Biochemist: This site sets exposed leucines and a tryptophan among many charged side chains, so an antibody must cover greasy surface without stranding charges. The target is the bacterial UPF0102 protein AUH29_15655: MDERRSADRRRSVGQAAEEAAARCLERAGLTVVARNVRLPEGEIDLVCRQRDLVVFVEVKCRRADWGEAPAAAVSWRKQRRLVRLAQHYLKWKRLETARCRFDVVAVTLDAQGGSHVRHIPAAFDASGIA

The starting Fv, numbered sequentially along each chain, is: VH: DVQLQESGPSLVKPSQTLSLTCSVTGDSIRKYSWSWIRKFPGNRLEYMGYVSDRGRAFYNPSLKSRISITRDTSKNQYYLDLNSVTTEDTATYYCANQPIDYWGQGTLVTVSA VL: DIVLTQSPATLSVTPGNSVSLSCRASQSISYALHWYQQKSHESPRLLIKYASIRVSGIPSRFRGRGRGTRFRLSINSVETEDFGMYFCQQTKGQLDTFGGGTKLEIK

The predicted pose of the binder on its target:
């Protein structure tokens, strides 16, 4: 119960960041084809396509704060989970032979309602992940 | 919305080739992967294979020597050919997209002398 | 091939009662297990994907659970529209496979 209320608040902030990320990705020539893909182990924030390329996107969000830049790094544990989620998505969509890429979009939301977006293509790869 | 319709013969003689067409309306078949699934008497389902959104096929290994799944994007159709059929190939044949959430109505094909 | 064994083969139930259907995999398939319903003279319908994720439009009385090799589909307070065949499907292996089905029928 309390976890759901807390998750709802995070989702509300994450939805603003996700929309900013989606616009940025579209300007970069990617088409957003799915959002918030839920699986038992976790969620994929955005899935994009560019012809035969499937791009799995992690959206990292921070509110603007004095002296802190948004962290773009994704922990090894999160990378492993994202790769497993992506494999399930690719199998489900019958895209196992597609090229794929893992991107990070770092979003800083300022107090005036603006956003600053940094797109990091190919932020990590699936090598070394079983 | 996407709709699928199977068409083809309802009766095929042993040793002949079973050929079915799936006609897709409501969207382009280039957007998805497309599957064939069959249901035997007694309710056993078998995944036969698919053709991908790039036109590549994947086949159930038990059928690989006899099966072909192809598509024609200009007609918005995809096809099943199953060679050298026997009475054990009698089943209801379904076309479906991937992920499997749109199914055709199914067509019963009987293989009988 | 990954074999899926469904049990029981037939369930007879009075509407309003609850049931649980079993699907067991011959090897671990993580959560790559999906549930379909097929009513008489209809095409199969996806109910639950990935063991526990209900497809949009599916009533909340349907609930899936499981991971690894053991999976269940629960139907709370069965309604007359629920009678028919139920199949599990796995997508972990190179080849998708289905269980043999459970027939849900009126008692």
């Amino acid at each position: 119960m309390d976890e759901r209320r807390s998750a709802d608040r995070r989702r509300s902030v994450g939805q603003a960041a996700e929309e900013a990320a989606a616009r940025c990705l579209e300007r970069a020539g990617l088409t957003v084809v799915a959002r918030n893909v839920r699986l038992p182990e976790g969620e994929i924030d955005l899935v994009c396509r560019q012809r035969d390329l499937v791009v799995f996107v992690e959206v990292k969000c921070r509110r603007a704060d004095w002296g802190e830049a948004p962290a773009a790094a994704v922990s090894w544990r999160k990378q492993r989970r994202l790769v497993r989620l992506a494999q399930h998505y690719l199998k489900w969509k019958r895209l196992e032979t597609a090229r794929c890429r893992f991107d990070v979009v770092a979003v800083t939301l300022d107090a005036q309602g603006g956003s600053h977006v940094r797109h990091i293509p190919a932020a990590f790869d699936a090598s070394g992940i079983a | 919305d996407v709709q699928l319709q199977e068409s083809g013969p309802s009766l095929v003689k042993p040793s002949q080739t079973l050929s079915l067409t799936c006609s897709v309306t409501g969207d382009s078949i280039r957007k998805y992967s497309w599957s064939w699934i069959r249901k035997f008497p007694g309710n056993r389902l078998e995944y036969m294979g698919y053709v991908s959104d790039r036109g590549r096929a994947f086949y159930n290994p038990s059928l690989k020597s006899r099966i072909s799944i192809t598509r024609d994007t200009s007609k918005n159709q995809y096809y099943l050919d199953l060679n050298s059929v026997t009475t054990e190939d009698t089943a209801t044949y379904y076309c479906a997209n991937q992920p499997i959430d749109y199914w055709g109505q199914g067509t019963l094909v009987t293989v009988s002398a | 091939d990954i074999v899926l064994t469904q049990s029981p083969a037939t369930l007879s139930v009075t509407p309003g009662n609850s049931v649980s259907l079993s699907c067991r995999a011959s090897q671990s398939i993580s959560y790559a297990l999906h549930w379909y319903q097929q009513k008489s003279h209809e095409s199969p319908r996806l109910l639950i994907k990935y063991a526990s994720i209900r497809v949009s439009g599916i009533p909340s009385r349907f609930r899936g659970r499981g991971r690894g090799t053991r999976f269940r589909l629960s139907i709370n307070s069965v309604e007359t529209e629920d009678f028919g065949m139920y199949f599990c499907q796995q997508t972990k292996g190179q080849l998708d496979t289905f269980g043999g089905g459970t027939k849900l029928e009126i008692k």

Structural biologist: All the structures and outcomes here are model predictions, untested by experiment. Each variant is compared with the best design so far, the template.

Biochemist: What does heavy Q98W do? That CDR-H3 glutamine rests against target R94.

Structural biologist: Predicted affinity is lower. The variant cannot be placed reliably on the target, so I can only suspect that an indole is too bulky here.

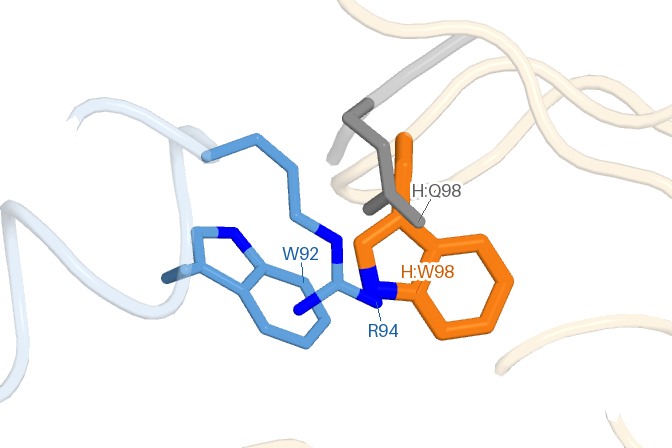
Heavy Q98W near target W92 and R94, with the old side chain gray, the new one orange and target residues blue. In every panel, a dashed line is a polar contact in that particular model; the text counts only contacts that most of the models share.

Biochemist: And light Y50F? This CDR-L2 tyrosine contacts target L39, P40, H88 and W92 and hydrogen-bonds to the H88 backbone.

Structural biologist: Predicted binding is improved, making this the template. Phenylalanine gives up the hydrogen bond but keeps the packing, and light Y31 now hydrogen-bonds to H88. This largely nonpolar patch probably suits a ring without a hydroxyl.

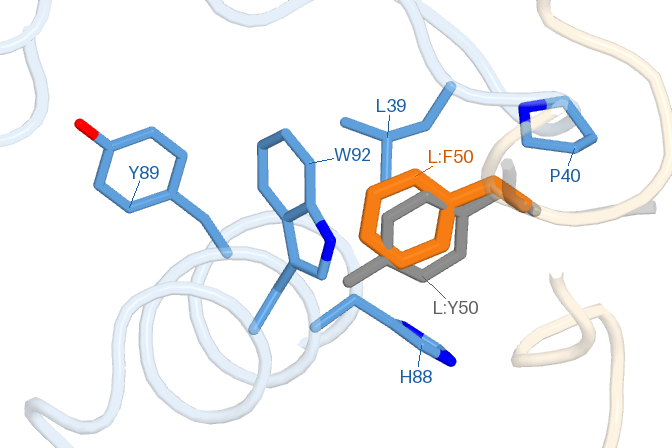
Light Y50F with target L39, P40, H88 and W92.

Biochemist: What about light K49E, F50R and D96V together? Framework K49 lies against target W92, F50 covers that patch, and D96 in CDR-L3 pairs with target R94.

Structural biologist: It is a far poorer predicted binder, with no dependable pose. Losing the ring or the salt bridge could be costly, but the edits cannot be separated.

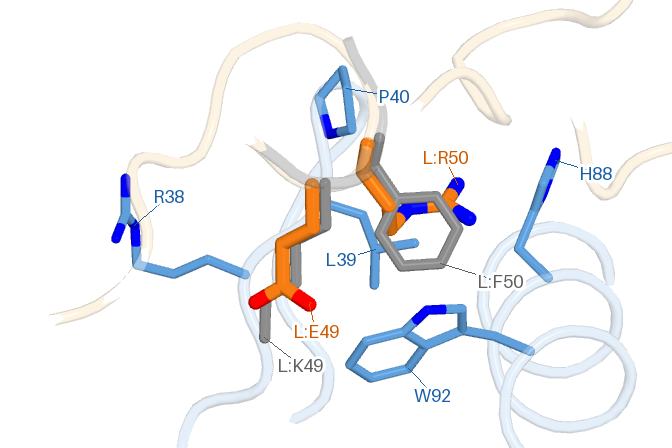
Light F50R and K49E, laid onto the template's pose, near target L39, P40 and W92.

Biochemist: Take heavy D53W with light S30T and D96N. D53 in CDR-H2 forms a salt bridge with target R49, S30 grazes target H88, and D96 has its R94 pairing.

Structural biologist: Predicted affinity is much lower. The tryptophan meets target D52, L95 and A98, T30 makes no lasting contact, and N96 only hydrogen-bonds to R94. Salt bridges to target D52 and E41 also go. The lost ion pairs may outweigh the gains, which include one from heavy D101 to target K93.

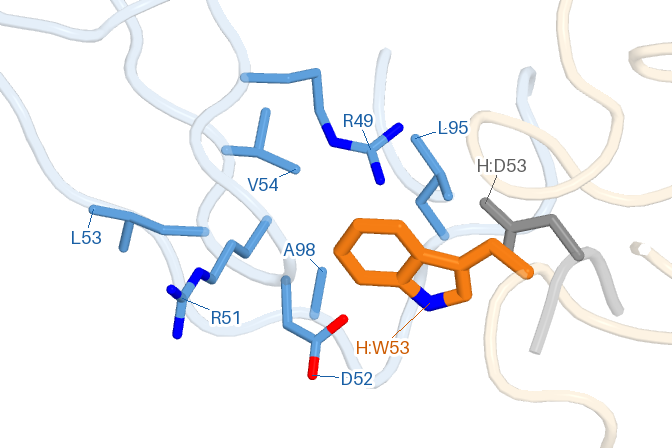
Heavy D53W among target R49, D52, L95 and A98.

Biochemist: How does light Y31T fare? The CDR-L1 tyrosine touches target L39, P40, E41 and H88, hydrogen-bonding to the last two.

Structural biologist: Predicted binding is reduced. Threonine just brushes P40, and light R67 loses its salt bridge with E41. It seems too short to replace a ring that both packs and presents a hydroxyl.

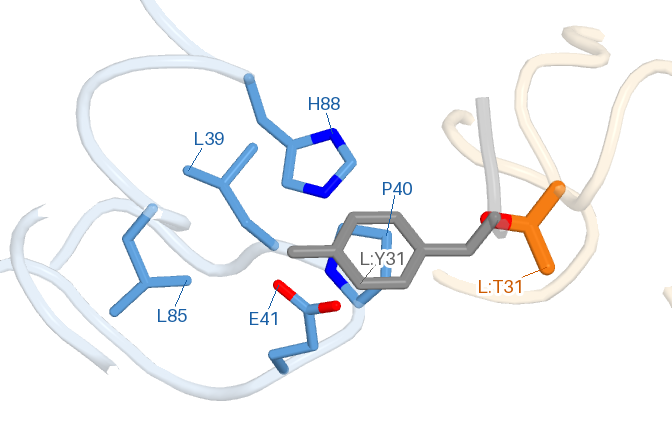
Light Y31T beside target L39, P40, E41 and H88.

Biochemist: And light K92G, in CDR-L3, where the lysine scarcely reaches target K91?

Structural biologist: Predicted binding is essentially unchanged, and the template stays. Glycine is just as marginal, suggesting that this side chain contributes little. Light Y31 loses its hydrogen bond to target H88 at no evident net cost.

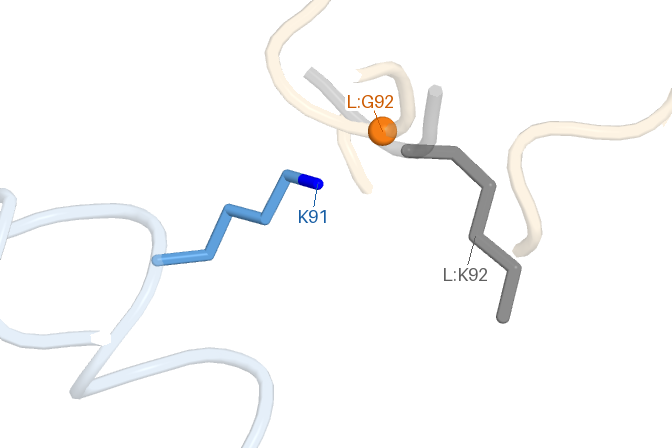
Light K92G near target K91.

Biochemist: What if heavy Q98Y replaces the glutamine lying against target R94?

Structural biologist: That variant is inferior by the score. Tyrosine keeps the packing and adds a hydrogen bond to R94, so the contacts don't explain it. Taken with the tryptophan, it suggests that large aromatics fit poorly here.

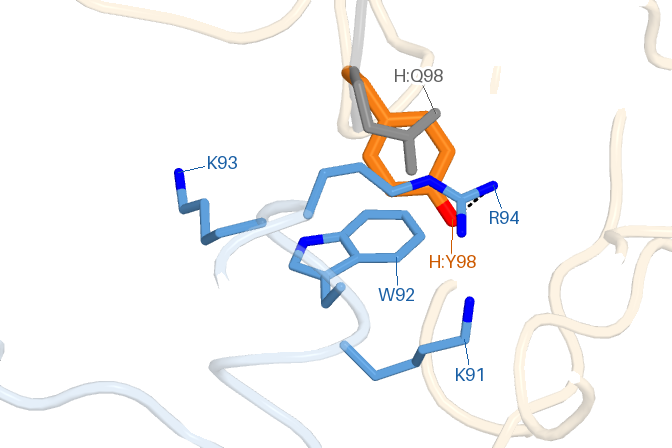
Heavy Q98Y with target W92, K93 and R94.

Biochemist: Consider heavy D53N with light S30G and K92R. D53 pairs with target R49, while S30 and K92 skim target H88 and K91.

Structural biologist: Predicted affinity is lower. N53 contacts target L95 and hydrogen-bonds to the E96 backbone, R92 makes a backbone hydrogen bond to K91, and G30 has no stable contact. Light Y31 loses both hydrogen bonds and its L39 packing, which may account for the drop, though no single edit can be blamed.

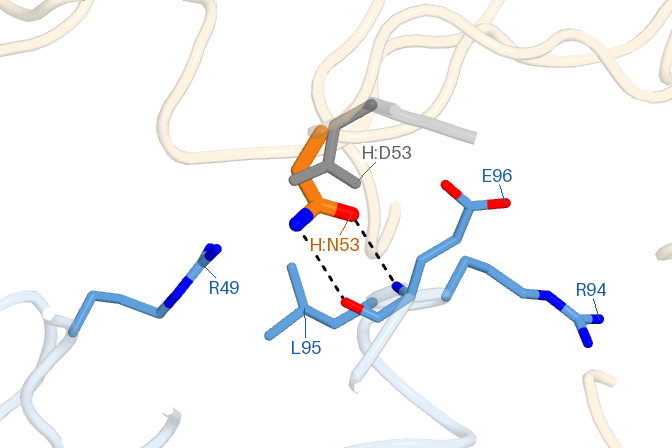
Heavy D53N near target R49, L95 and E96.

Biochemist: What about heavy Y50P with light F50M and T91K? Heavy Y50 leans on target R94, light F50 covers the patch around W92, and T91 hardly meets target K91.

Structural biologist: Predicted binding is sharply reduced, and no pose is trustworthy. Two contacting rings vanish and a lysine arrives near a target lysine; any of these might be responsible.

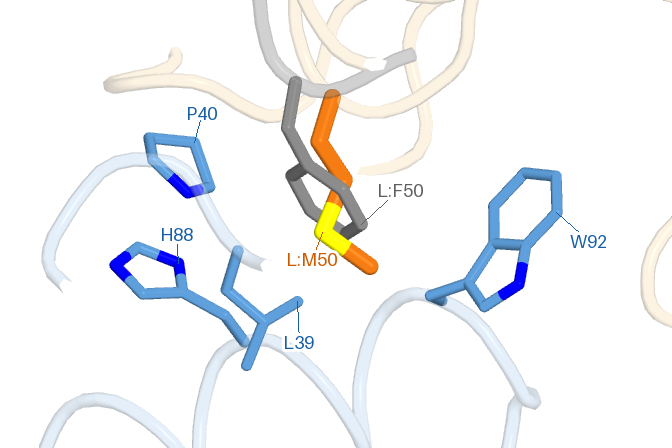
Light F50M with target L39, P40, H88 and W92.

Biochemist: And light I53P? That CDR-L2 isoleucine sits against target R38 and L39.

Structural biologist: It is a poorer predicted binder. Proline keeps only the R38 contact. Presumably it covers the leucine less well, and it may also constrain the loop.

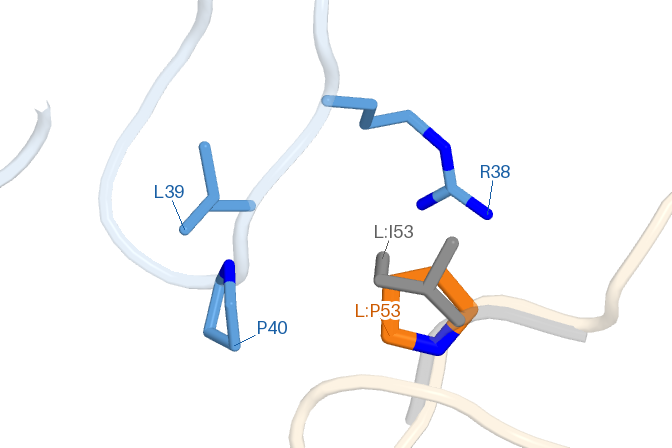
Light I53P beside target R38, L39 and P40.

Biochemist: Take heavy R54K with light Y31D and G93E. R54 pairs with target D52, Y31 spans target L39 to E41 plus H88, and the G93 backbone hydrogen-bonds to target K91.

Structural biologist: Predicted affinity is lower. K54 keeps the salt bridge and touches target T97, but E93 has no persistent contact and D31 only grazes P40. Light R67 again loses E41. The resemblance to Y31T points toward the missing tyrosine, without isolating it.

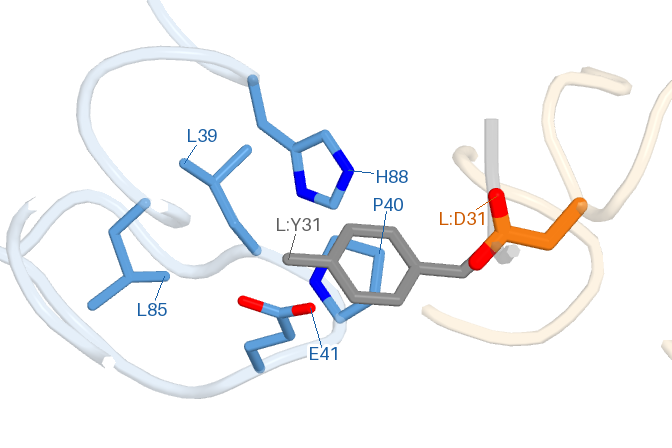
Light Y31D near target L39, P40, E41 and H88.

Biochemist: What does heavy D53N do alone, replacing the aspartate paired with target R49?

Structural biologist: Predicted affinity is higher, and this becomes the template. The salt bridge goes, but N53 rests on target L95 and hydrogen-bonds to the E96 backbone. Heavy S52 also engages E96, and the heavy K31 backbone bonds to R49. A small neutral amide probably suits a leucine and a glutamate better than a carboxylate does. The earlier loss with D53N thus seems to stem from its light-chain companions.

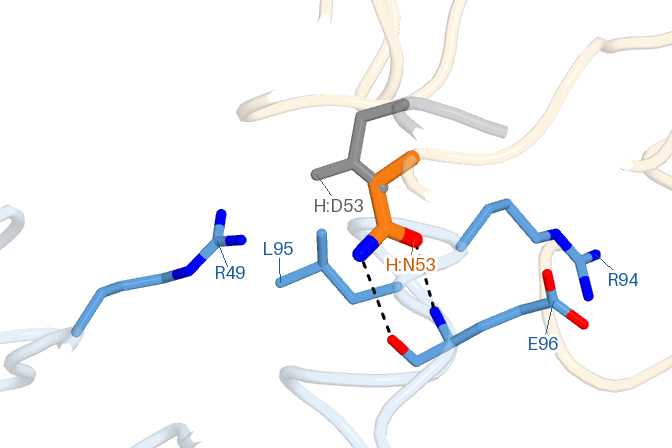
Heavy D53N with target R49, R94, L95 and E96.

Biochemist: How about heavy S33E and P99M with light Q94N? S33 packs against target R94 and bonds to its backbone, P99 contacts target W92 and K93, and the Q94 backbone bonds to R94.

Structural biologist: The variant is far inferior by the score and has no reliable pose. Larger side chains at the two heavy positions may crowd this closely held stretch of the target.

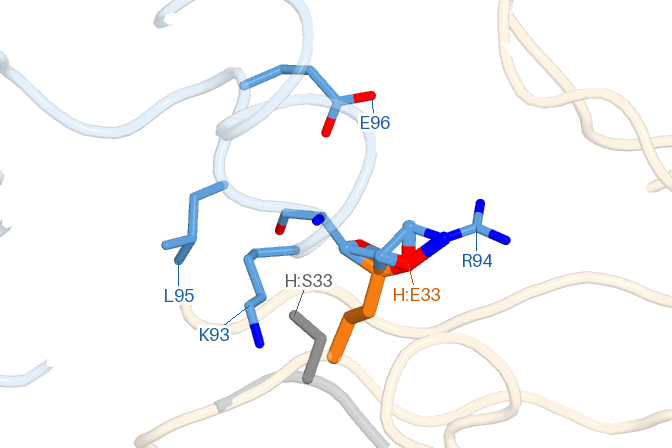
Heavy S33E near target K93, R94, L95 and E96.

Biochemist: And heavy K31E with light F50D and T91M? K31 has its backbone bond to target R49, F50 covers target L39, P40 and W92, and T91 now touches W92 and makes a backbone hydrogen bond to R94.

Structural biologist: Predicted affinity is far lower, with the pose unresolved. A carboxylate on that nonpolar patch is a plausible culprit, although F50 is replaced here, as before, only alongside other edits.

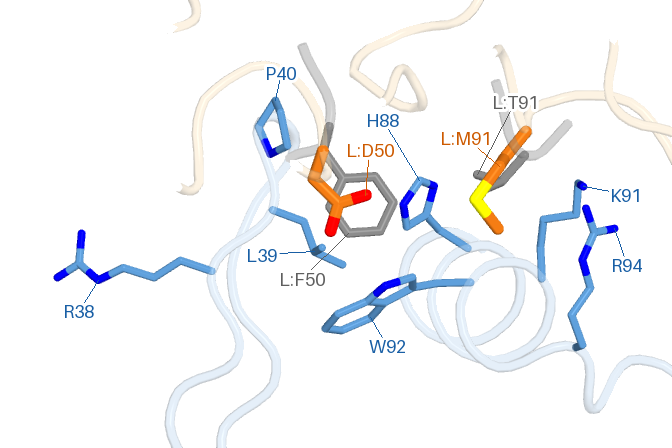
Light F50D and T91M near target L39, P40, W92 and R94.

Biochemist: What about heavy K31Q and Y32E with light L95I? In CDR-H1, K31 bonds to target R49 through its backbone and Y32 brushes target L95. Light L95 just reaches target R94.

Structural biologist: It is a better predicted binder, and all three edits are kept. Q31 adds a side-chain hydrogen bond to R49, E32 forms a salt bridge with target K93, and I95 stays peripheral. A less positive CDR-H1 plausibly suits these basic neighbors, though the credit cannot be divided.

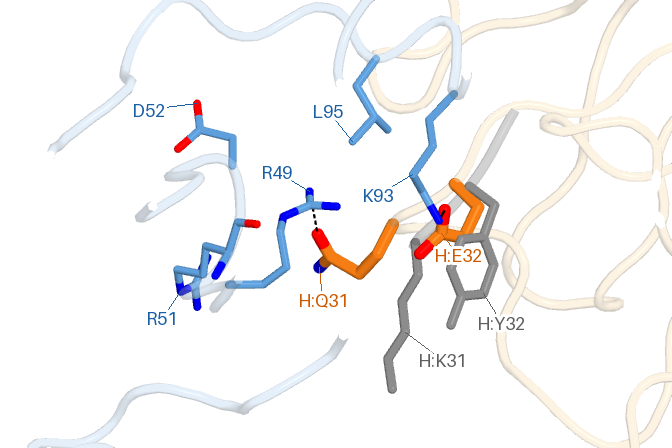
Heavy K31Q and Y32E with target R49, K93 and L95.

Biochemist: Which design is best overall?

Structural biologist: That one, with light Y50F and L95I and heavy K31Q, Y32E and D53N. Its predicted binding is far better than the starting design's, and its interface is confidently modelled: VH: DVQLQESGPSLVKPSQTLSLTCSVTGDSIRQESWSWIRKFPGNRLEYMGYVSNRGRAFYNPSLKSRISITRDTSKNQYYLDLNSVTTEDTATYYCANQPIDYWGQGTLVTVSA VL: DIVLTQSPATLSVTPGNSVSLSCRASQSISYALHWYQQKSHESPRLLIKFASIRVSGIPSRFRGRGRGTRFRLSINSVETEDFGMYFCQQTKGQIDTFGGGTKLEIK

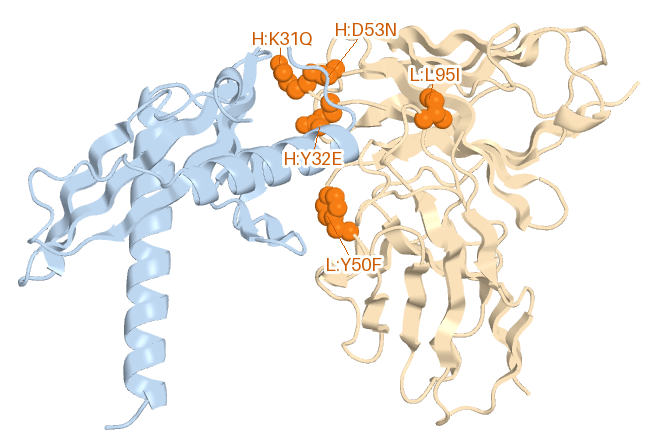
The final complex, with the target pale blue, the binder pale orange and side chains differing from the start as orange spheres.

Biochemist: So what does this target want from a binder?

Structural biologist: Around target L39, P40, H88 and W92, the predictions favor phenylalanine at light 50, tyrosine at light 31 and isoleucine at light 53. Target W92 to R94 is held by heavy S33, Y50, Q98 and P99 and light T91, with light D96 supplying a counter-charge. Toward target L95 and E96, they favor a neutral amide at heavy 53, while heavy R54 and R56 pair with target D52 and E96. Heavy Q31 and E32, tested only as part of a group, complement target R49 and K93.

They disfavor large aromatics at heavy 98, short side chains at light 31 and proline at light 53. Less certainly, since the evidence comes from combined edits, they argue against replacing the ring at light 50 or removing the charge at light 96.